Q: The target is an NlpC/P60 domain-containing protein from Bacillales.

Target sequence: MKKWIASAAVASAMMLTPLQAFANIGDQTLRPGMTNNDVKQLQQLLKTKGYFTYSGSLTTYYGTYSTSAVKKFQKAKGLTADGIAGRGTFNALGVYNVNNTSMINYAKTLMGKPYKWGGTTPAGFDCSGFIYYVFQKSQGITLPRTTSLLYSNTGLKVSSPSKGDLVFFDTSSGRTGVSHVGIYIGNGQFIQASTSKGVTITDMDNSYWKPRYLGAKTL

Starting minibinder: MAKVNFSDPFDLYFLKEIYKIYEANGGRMTKAQYRRIRKIIRERPGDDAQRRQMLRVLDYVYSNGLFPS

Here is the predicted structure of the unmutated complex.
Amino acid sequence: MKKWIASAAVASAMMLTPLQAFANIGDQTLRPGMTNNDVKQLQQLLKTKGYFTYSGSLTTYYGTYSTSAVKKFQKAKGLTADGIAGRGTFNALGVYNVNNTSMINYAKTLMGKPYKWGGTTPAGFDCSGFIYYVFQKSQGITLPRTTSLLYSNTGLKVSSPSKGDLVFFDTSSGRTGVSHVGIYIGNGQFIQASTSKGVTITDMDNSYWKPRYLGAKTL
Amino acid sequence: MAKVNFSDPFDLYFLKEIYKIYEANGGRMTKAQYRRIRKIIRERPGDDAQRRQMLRVLDYVYSNGLFPS
Repeated sequence: MKKWIASAAVASAMMLTPLQAFANIGDQTLRPGMTNNDVKQLQQLLKTKGYFTYSGSLTTYYGTYSTSAVKKFQKAKGLTADGIAGRGTFNALGVYNVNNTSMINYAKTLMGKPYKWGGTTPAGFDCSGFIYYVFQKSQGITLPRTTSLLYSNTGLKVSSPSKGDLVFFDTSSGRTGVSHVGIYIGNGQFIQASTSKGVTITDMDNSYWKPRYLGAKTL
Repeated sequence: MAKVNFSDPFDLYFLKEIYKIYEANGGRMTKAQYRRIRKIIRERPGDDAQRRQMLRVLDYVYSNGLFPS
């Protein structure tokens, strides 16, 4: 029994370490000649934005097509067009290096603050204004101000949220299109600025929110 | 024009905000007040989805005379 438990604990630690290393695109600078999954994710980001025009399948290899796409993107954004995807290039692609634990802890200190459309301060937040404030104050990151820009221009779509991911909803009285955002905090819960309760923790399975869910994005 | 849904927390929030403006203006929403309020909502910084929803609620209330003139 003790040997089996020790073996399971070691396996769990080894599994978590590799997953953490691969879960955070933007944590490492990507350069020509590299081969890894982050390179494939970079190609997907560039393709989505219209800068990666190779007609074949996306790859894990940072080759001449990736270098050309990165340079074109960098030039369009007023960055040094060196073909190397560092922090500045990832920030321009809407990928940020976030300490999710400290970000979520800071968000929780704002529980109970009121809702106010257009608000970006503890005197009153709207949904995206709460996100904007939390990331700016806790991480020094200036995100796009609106829910639609967060949904279209930040992070990577994921099939299931992890802690710190943004979760998106359509609350627009049955109209199609994203209108609300919160921060997934684990255990099927998200923290949000709601019209009825201000900054509050809400279950993803809540009868109002569940049918309005559109998906999640990791930053 | 979509109706106001009192069970929807966003429609209800915007209805209450518009009602506060109505009361502050002597319990009236004249054409001039409606245009002024609409312009303020269009120009105020904020989430575009909620702006569109607030404008839809305002237009519904005005067009249907839901607040006494």

All structures and binding outcomes here come from prediction, not measurement. How does the binder fare with Pro9Ile + Phe10Ile, in helix 1?

A: The starting design has no reliable placement on the target, so neither residue has contacts to describe. The variant ranks worse. It cannot be placed reliably either, which leaves the cause unknown.

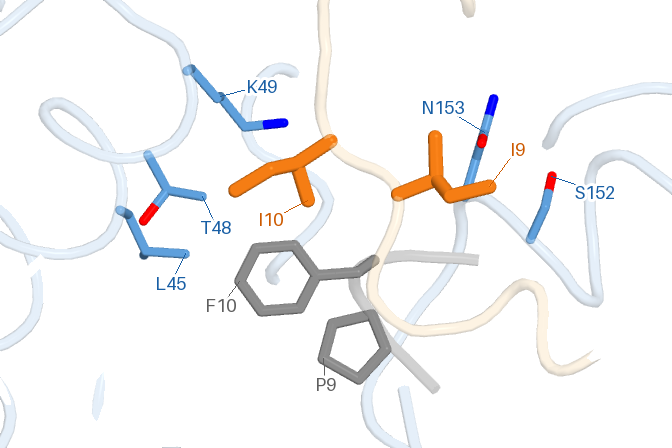
Pro9Ile + Phe10Ile overlaid near target Thr48, Lys49 and Asn153, with old side chains gray, new ones orange and target residues blue. These views use one predicted model apiece and draw its polar contacts as dashes; a bond that most other predictions lack is treated as absent in the text.

Q: What about Gly46Glu + Arg51Ala?

A: These change a loop glycine and a helix 3 arginine, both without known partners. Binding is predicted to be weaker, and the pose remains too uncertain to say why.

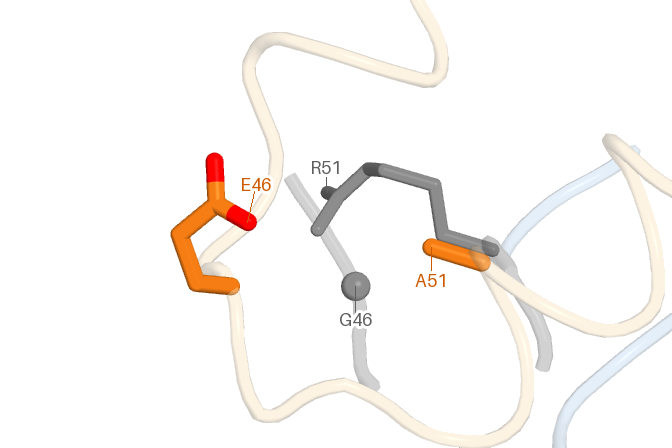
Gly46Glu + Arg51Ala, with no target residue near enough to draw.

Q: And Asp47Thr + Gln50Glu?

A: Binder Asp47 lies in the loop before helix 3 and Gln50 within that helix, again with no assignable contacts. The pair ranks worse and yields no trustworthy pose, so the starting design remains the incumbent.

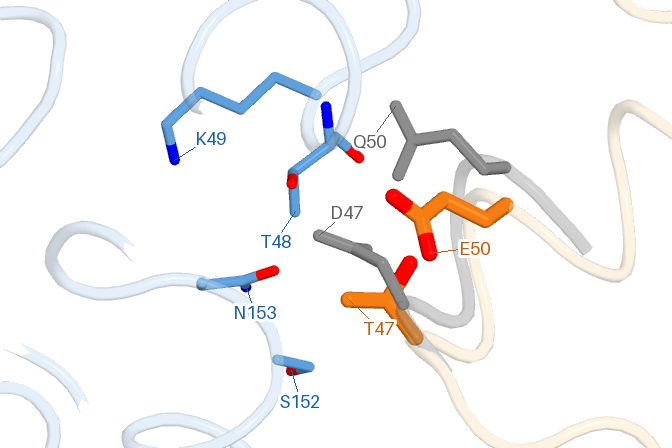
Asp47Thr + Gln50Glu with target Thr48, Lys49, Ser152 and Asn153.

Q: What does Phe10Asp do?

A: It replaces an aromatic ring in helix 1, whose partners are unknown, with a small acid. The variant is predicted to bind far more tightly and becomes the incumbent. A well-defined pose emerges, with Asp10 hydrogen-bonding to target Thr171 and Thr195. Their hydroxyls probably suit a carboxylate, which accepts hydrogen bonds that phenylalanine and isoleucine side chains cannot.

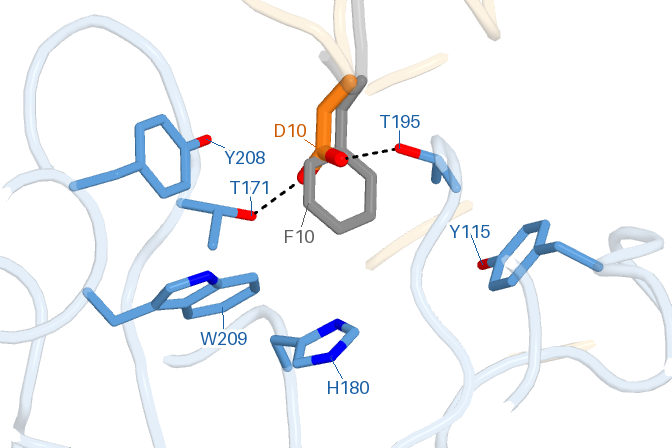
Phe10Asp among target Tyr115, Thr171, His180 and Thr195.

Q: How about Tyr13Pro, further along that helix?

A: Binder Tyr13 rests against target Tyr115, Trp117 and Thr195 and hydrogen-bonds to the Trp117 backbone. Proline ranks far worse, and the pose becomes uncertain. It likely both removes the aromatic packing and distorts the helix, since it has no backbone amide hydrogen.

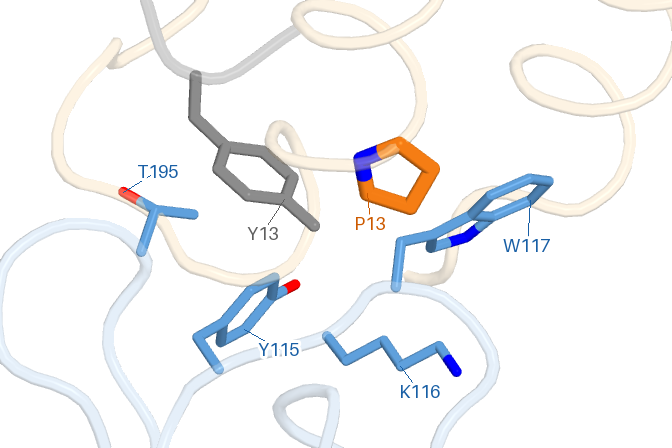
Tyr13Pro beside target Tyr115, Trp117 and Thr195.

Q: What happens with Asp48Thr?

A: In helix 3, Asp48 lies against target Thr146 and hydrogen-bonds to it and to the side chain and backbone of Ser148. The ranking is essentially unchanged, so the incumbent keeps aspartate. Threonine only grazes those residues, suggesting that these bonds add little net benefit.

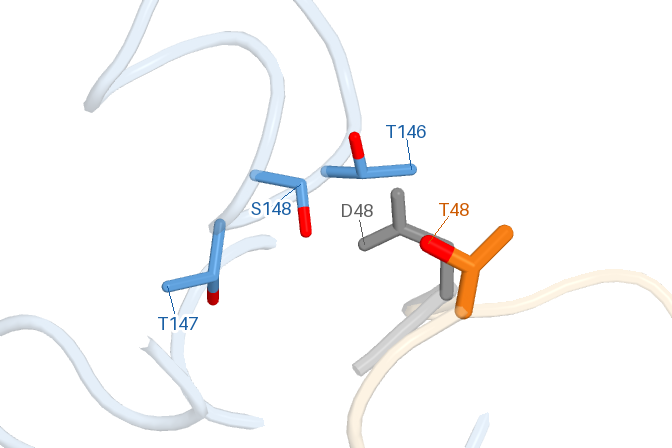
Asp48Thr with target Thr146, Thr147 and Ser148.

Q: And Arg51Gln, also in helix 3?

A: Binder Arg51 leans on target Trp117. The variant ranks better, and the substitution is carried forward. Glutamine still meets that ring, while binder Asp48 loses its hydrogen bond to target Thr146. A shorter, neutral side chain may be easier to accommodate, but the contacts do not clearly explain the gain.

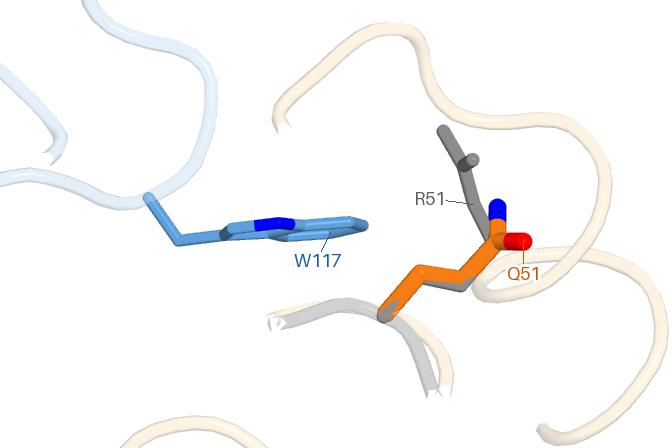
Arg51Gln beside target Trp117.

Q: What comes of Asp11Pro + Tyr13Phe?

A: In helix 1, Asp11 hydrogen-bonds to target Ser173, while Tyr13 touches target Tyr115 and Thr195 and bonds to the Trp117 backbone. The variant is predicted to bind far more weakly and has no dependable pose. Both substitutions remove hydrogen-bonding groups, and proline may also strain the helix, but their effects cannot be separated.

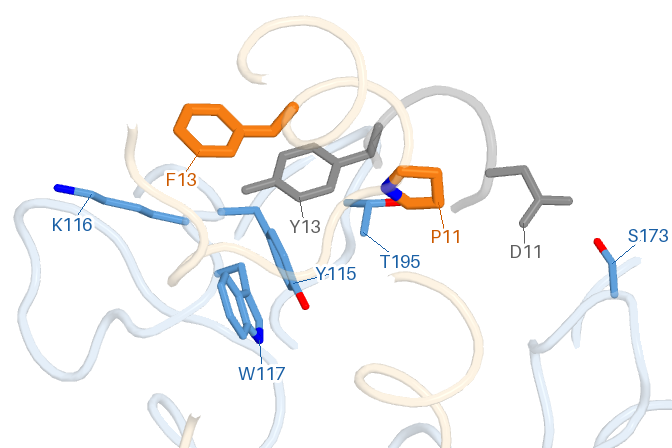
Asp11Pro + Tyr13Phe with target Tyr115, Trp117, Ser173 and Thr195.

Q: How does Asp47Asn fare?

A: This loop aspartate hydrogen-bonds to target Ser128 and Thr147 and, through its own backbone, to Trp117 and Asp126. It also sits close to the negative charge of that target aspartate. Asparagine ranks far worse. It keeps the Ser128 and Thr147 bonds but loses those to Trp117 and Asp126, and binder Asp48 loses its bond to the target Ser148 backbone. Any relief of repulsion is apparently outweighed, perhaps because aspartate better organizes the entry into helix 3.

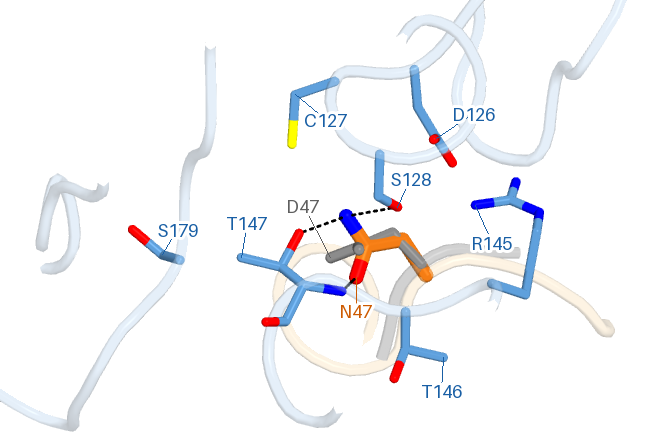
Asp47Asn among target Asp126, Ser128, Thr146 and Thr147.

Q: What about Gln50Glu by itself?

A: From helix 3, Gln50 nestles against target Trp117 and Cys127 and hydrogen-bonds to Tyr115 and the Ser179 backbone. Predicted binding is far weaker, with no reliable placement. Glutamate has nearly the same shape, so the likely trouble is losing the amide's hydrogen-bond donor and burying a negative charge near target Asp126.

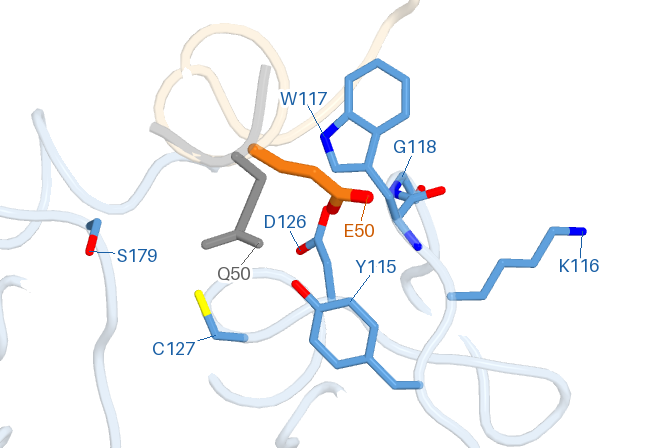
Gln50Glu among target Tyr115, Trp117, Asp126, Cys127 and Ser179.

Q: And Pro45Leu, in the loop before helix 3?

A: Binder Pro45 only brushes target Gly118. The variant ranks far worse. Leucine makes the same faint contact, and elsewhere binder Asp8 stops packing against target Tyr208. The local contacts do not explain the drop, though proline's rigidity may help shape the loop.

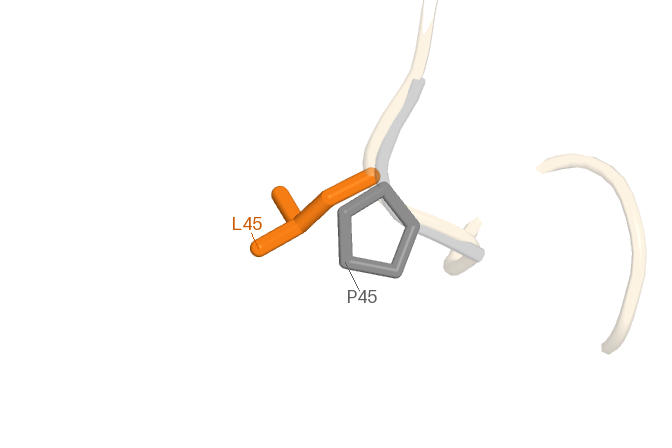
Pro45Leu, with no target residue within drawing range.

Q: What does Met54Gly do?

A: Met54, in helix 3, presses on target Trp117. The glycine variant is predicted to bind more tightly and takes over as incumbent. Glycine hardly reaches the tryptophan, but binder Glu17 and Ile41 now pack against it, and Asp47 settles against target Thr146. Binder Gln51 leaves the ring, and Asp47 gives up its backbone bonds to target Trp117 and Asp126, so those bonds appear dispensable. Removing bulk probably lets the tryptophan sit closer to helices 1 and 2.

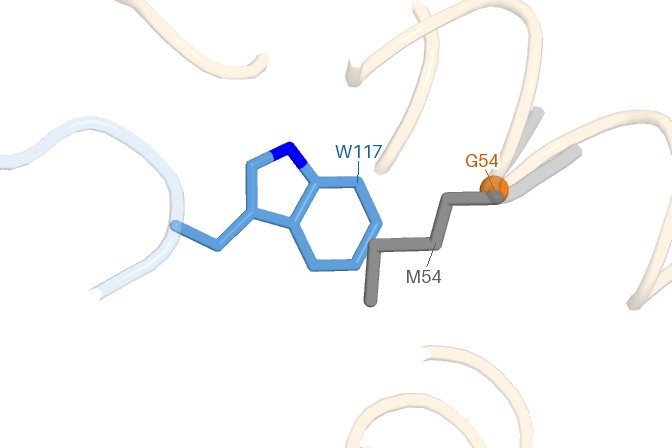
Met54Gly beside target Trp117.

Q: How about Asp8Asn, just before helix 1?

A: Binder Asp8 forms a salt bridge with target Arg212, and both touches and hydrogen-bonds to Tyr208. The variant ranks about the same and is not kept. Asparagine bonds to the target Thr171 backbone instead, and the backbone of binder Asn5 gains a bond to target Ser173. Binder Gln53 loses its contacts with target Thr171 and Ser172. The gains and losses may cancel.

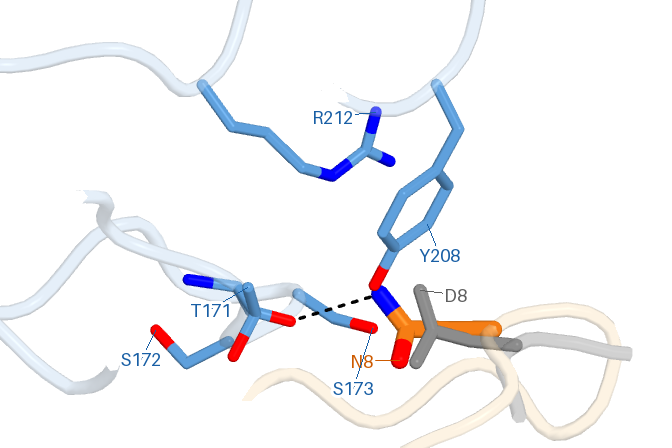
Asp8Asn with target Thr171, Ser173, Tyr208 and Arg212.

Q: What happens with Glu23Leu + Gln53Ile?

A: Glu23, in helix 1, has no consistent target contact, while Gln53, in helix 3, hydrogen-bonds to target Thr171 and lies against Ser172. The pair ranks better, and both substitutions join the incumbent. Leu23 also lacks a steady partner. Ile53 packs against target Ser172, now joined there by binder Asp8 and Asp10. The binder's Asn5 backbone gains a bond to target Ser173, while its Arg52 loses one to target Ser148. A snugger fit around Ser172 is a plausible reason, though neither substitution can be credited alone.

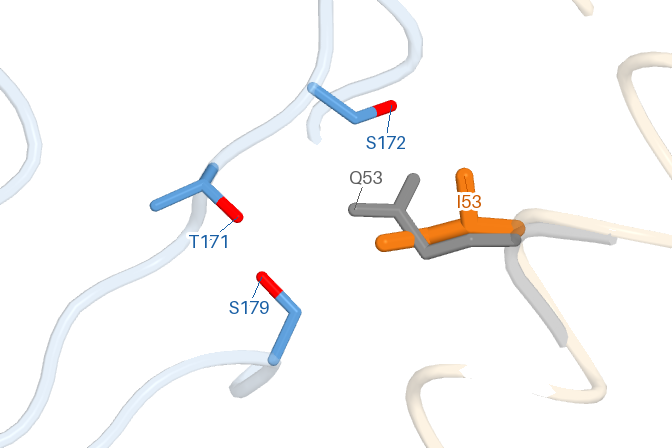
Gln53Ile with target Thr171, Ser172 and Ser179.

Q: And Phe14Glu + Ile21Leu, both in helix 1?

A: Binder Phe14 sits against target Trp117, which Ile21 only skims. The variant is predicted to bind far more weakly, and its pose is no longer well defined. Trading an aromatic neighbor of the tryptophan for a charge seems the likelier cause, but the leucine could contribute.

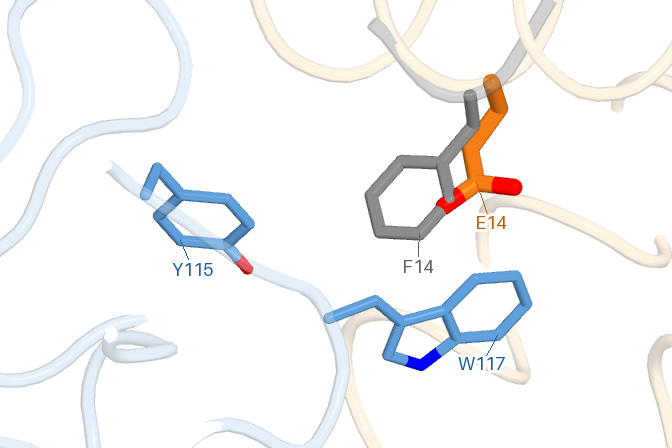
Phe14Glu beside target Tyr115 and Trp117.

Q: How does Asp8Asn fare on the present incumbent?

A: Binder Asp8 now touches target Ser172 as well as holding Tyr208 and Arg212. Once more the ranking is about level, and aspartate stays. Asparagine hydrogen-bonds to target Ser173 and the Thr171 backbone. Binder Asp47 regains its backbone bond to target Asp126, and Gln51 returns to target Trp117, but binder Asn5, Asp10 and Asp11 each lose a contact with target Ser172 or Ser173. One polar network seems able to stand in for another.

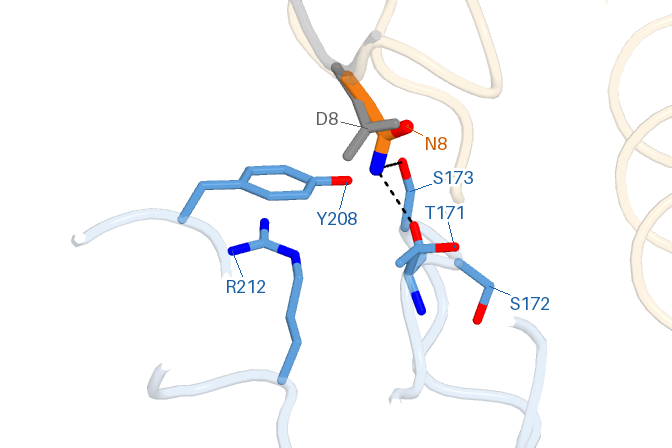
Asp8Asn among target Thr171, Ser172, Ser173, Tyr208 and Arg212.

Q: Which design ranks best overall?

A: The one carrying Phe10Asp + Glu23Leu + Arg51Gln + Gln53Ile + Met54Gly. It has a confidently modelled interface and is predicted to bind far more tightly than the starting design.

Its sequence: MAKVNFSDPDDLYFLKEIYKIYLANGGRMTKAQYRRIRKIIRERPGDDAQQRIGLRVLDYVYSNGLFPS

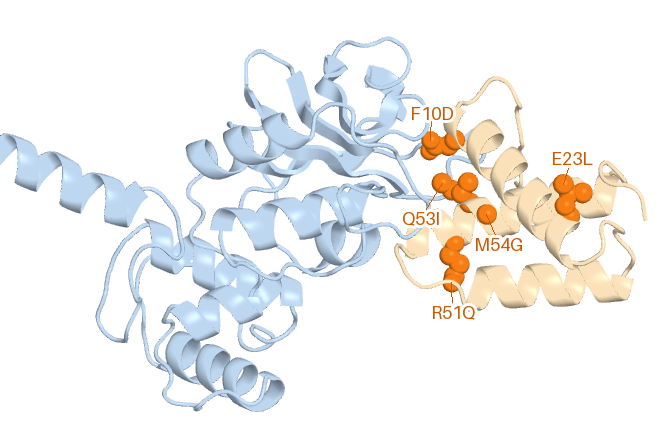
The whole final complex, with the target pale blue, the binder pale orange and side chains that differ from the start as orange spheres.

Q: What does this target want from a binder?

A: The predictions favor close packing around target Trp117, supplied by the binder's aromatic Tyr13 and Phe14 together with Glu17, Ile41, Arg44 and Gln50. They prefer a neutral amide to an acid at binder position 50, glutamine to arginine at 51, and the room left by glycine at 54.

They also favor small polar side chains facing the target's serines and threonines. Binder Asp10, bonding to target Thr171 and Thr195, brings the clearest gain. Asp11 engages target Ser172 and Ser173, and Asp47 engages target Ser128 and Thr147. Binder Arg52 and Arg56 add hydrogen bonds along the target loop from Ser172 to Val178, where Ile53 also fits. There is some latitude at binder position 8, which tolerates asparagine, and at 48, which tolerates threonine.

The predictions argue against proline at binder position 13, leucine in place of Pro45, asparagine at 47 and glutamate at 50. With less certainty, because they appear only in paired substitutions, they also discourage proline at 11 and an acid at 14.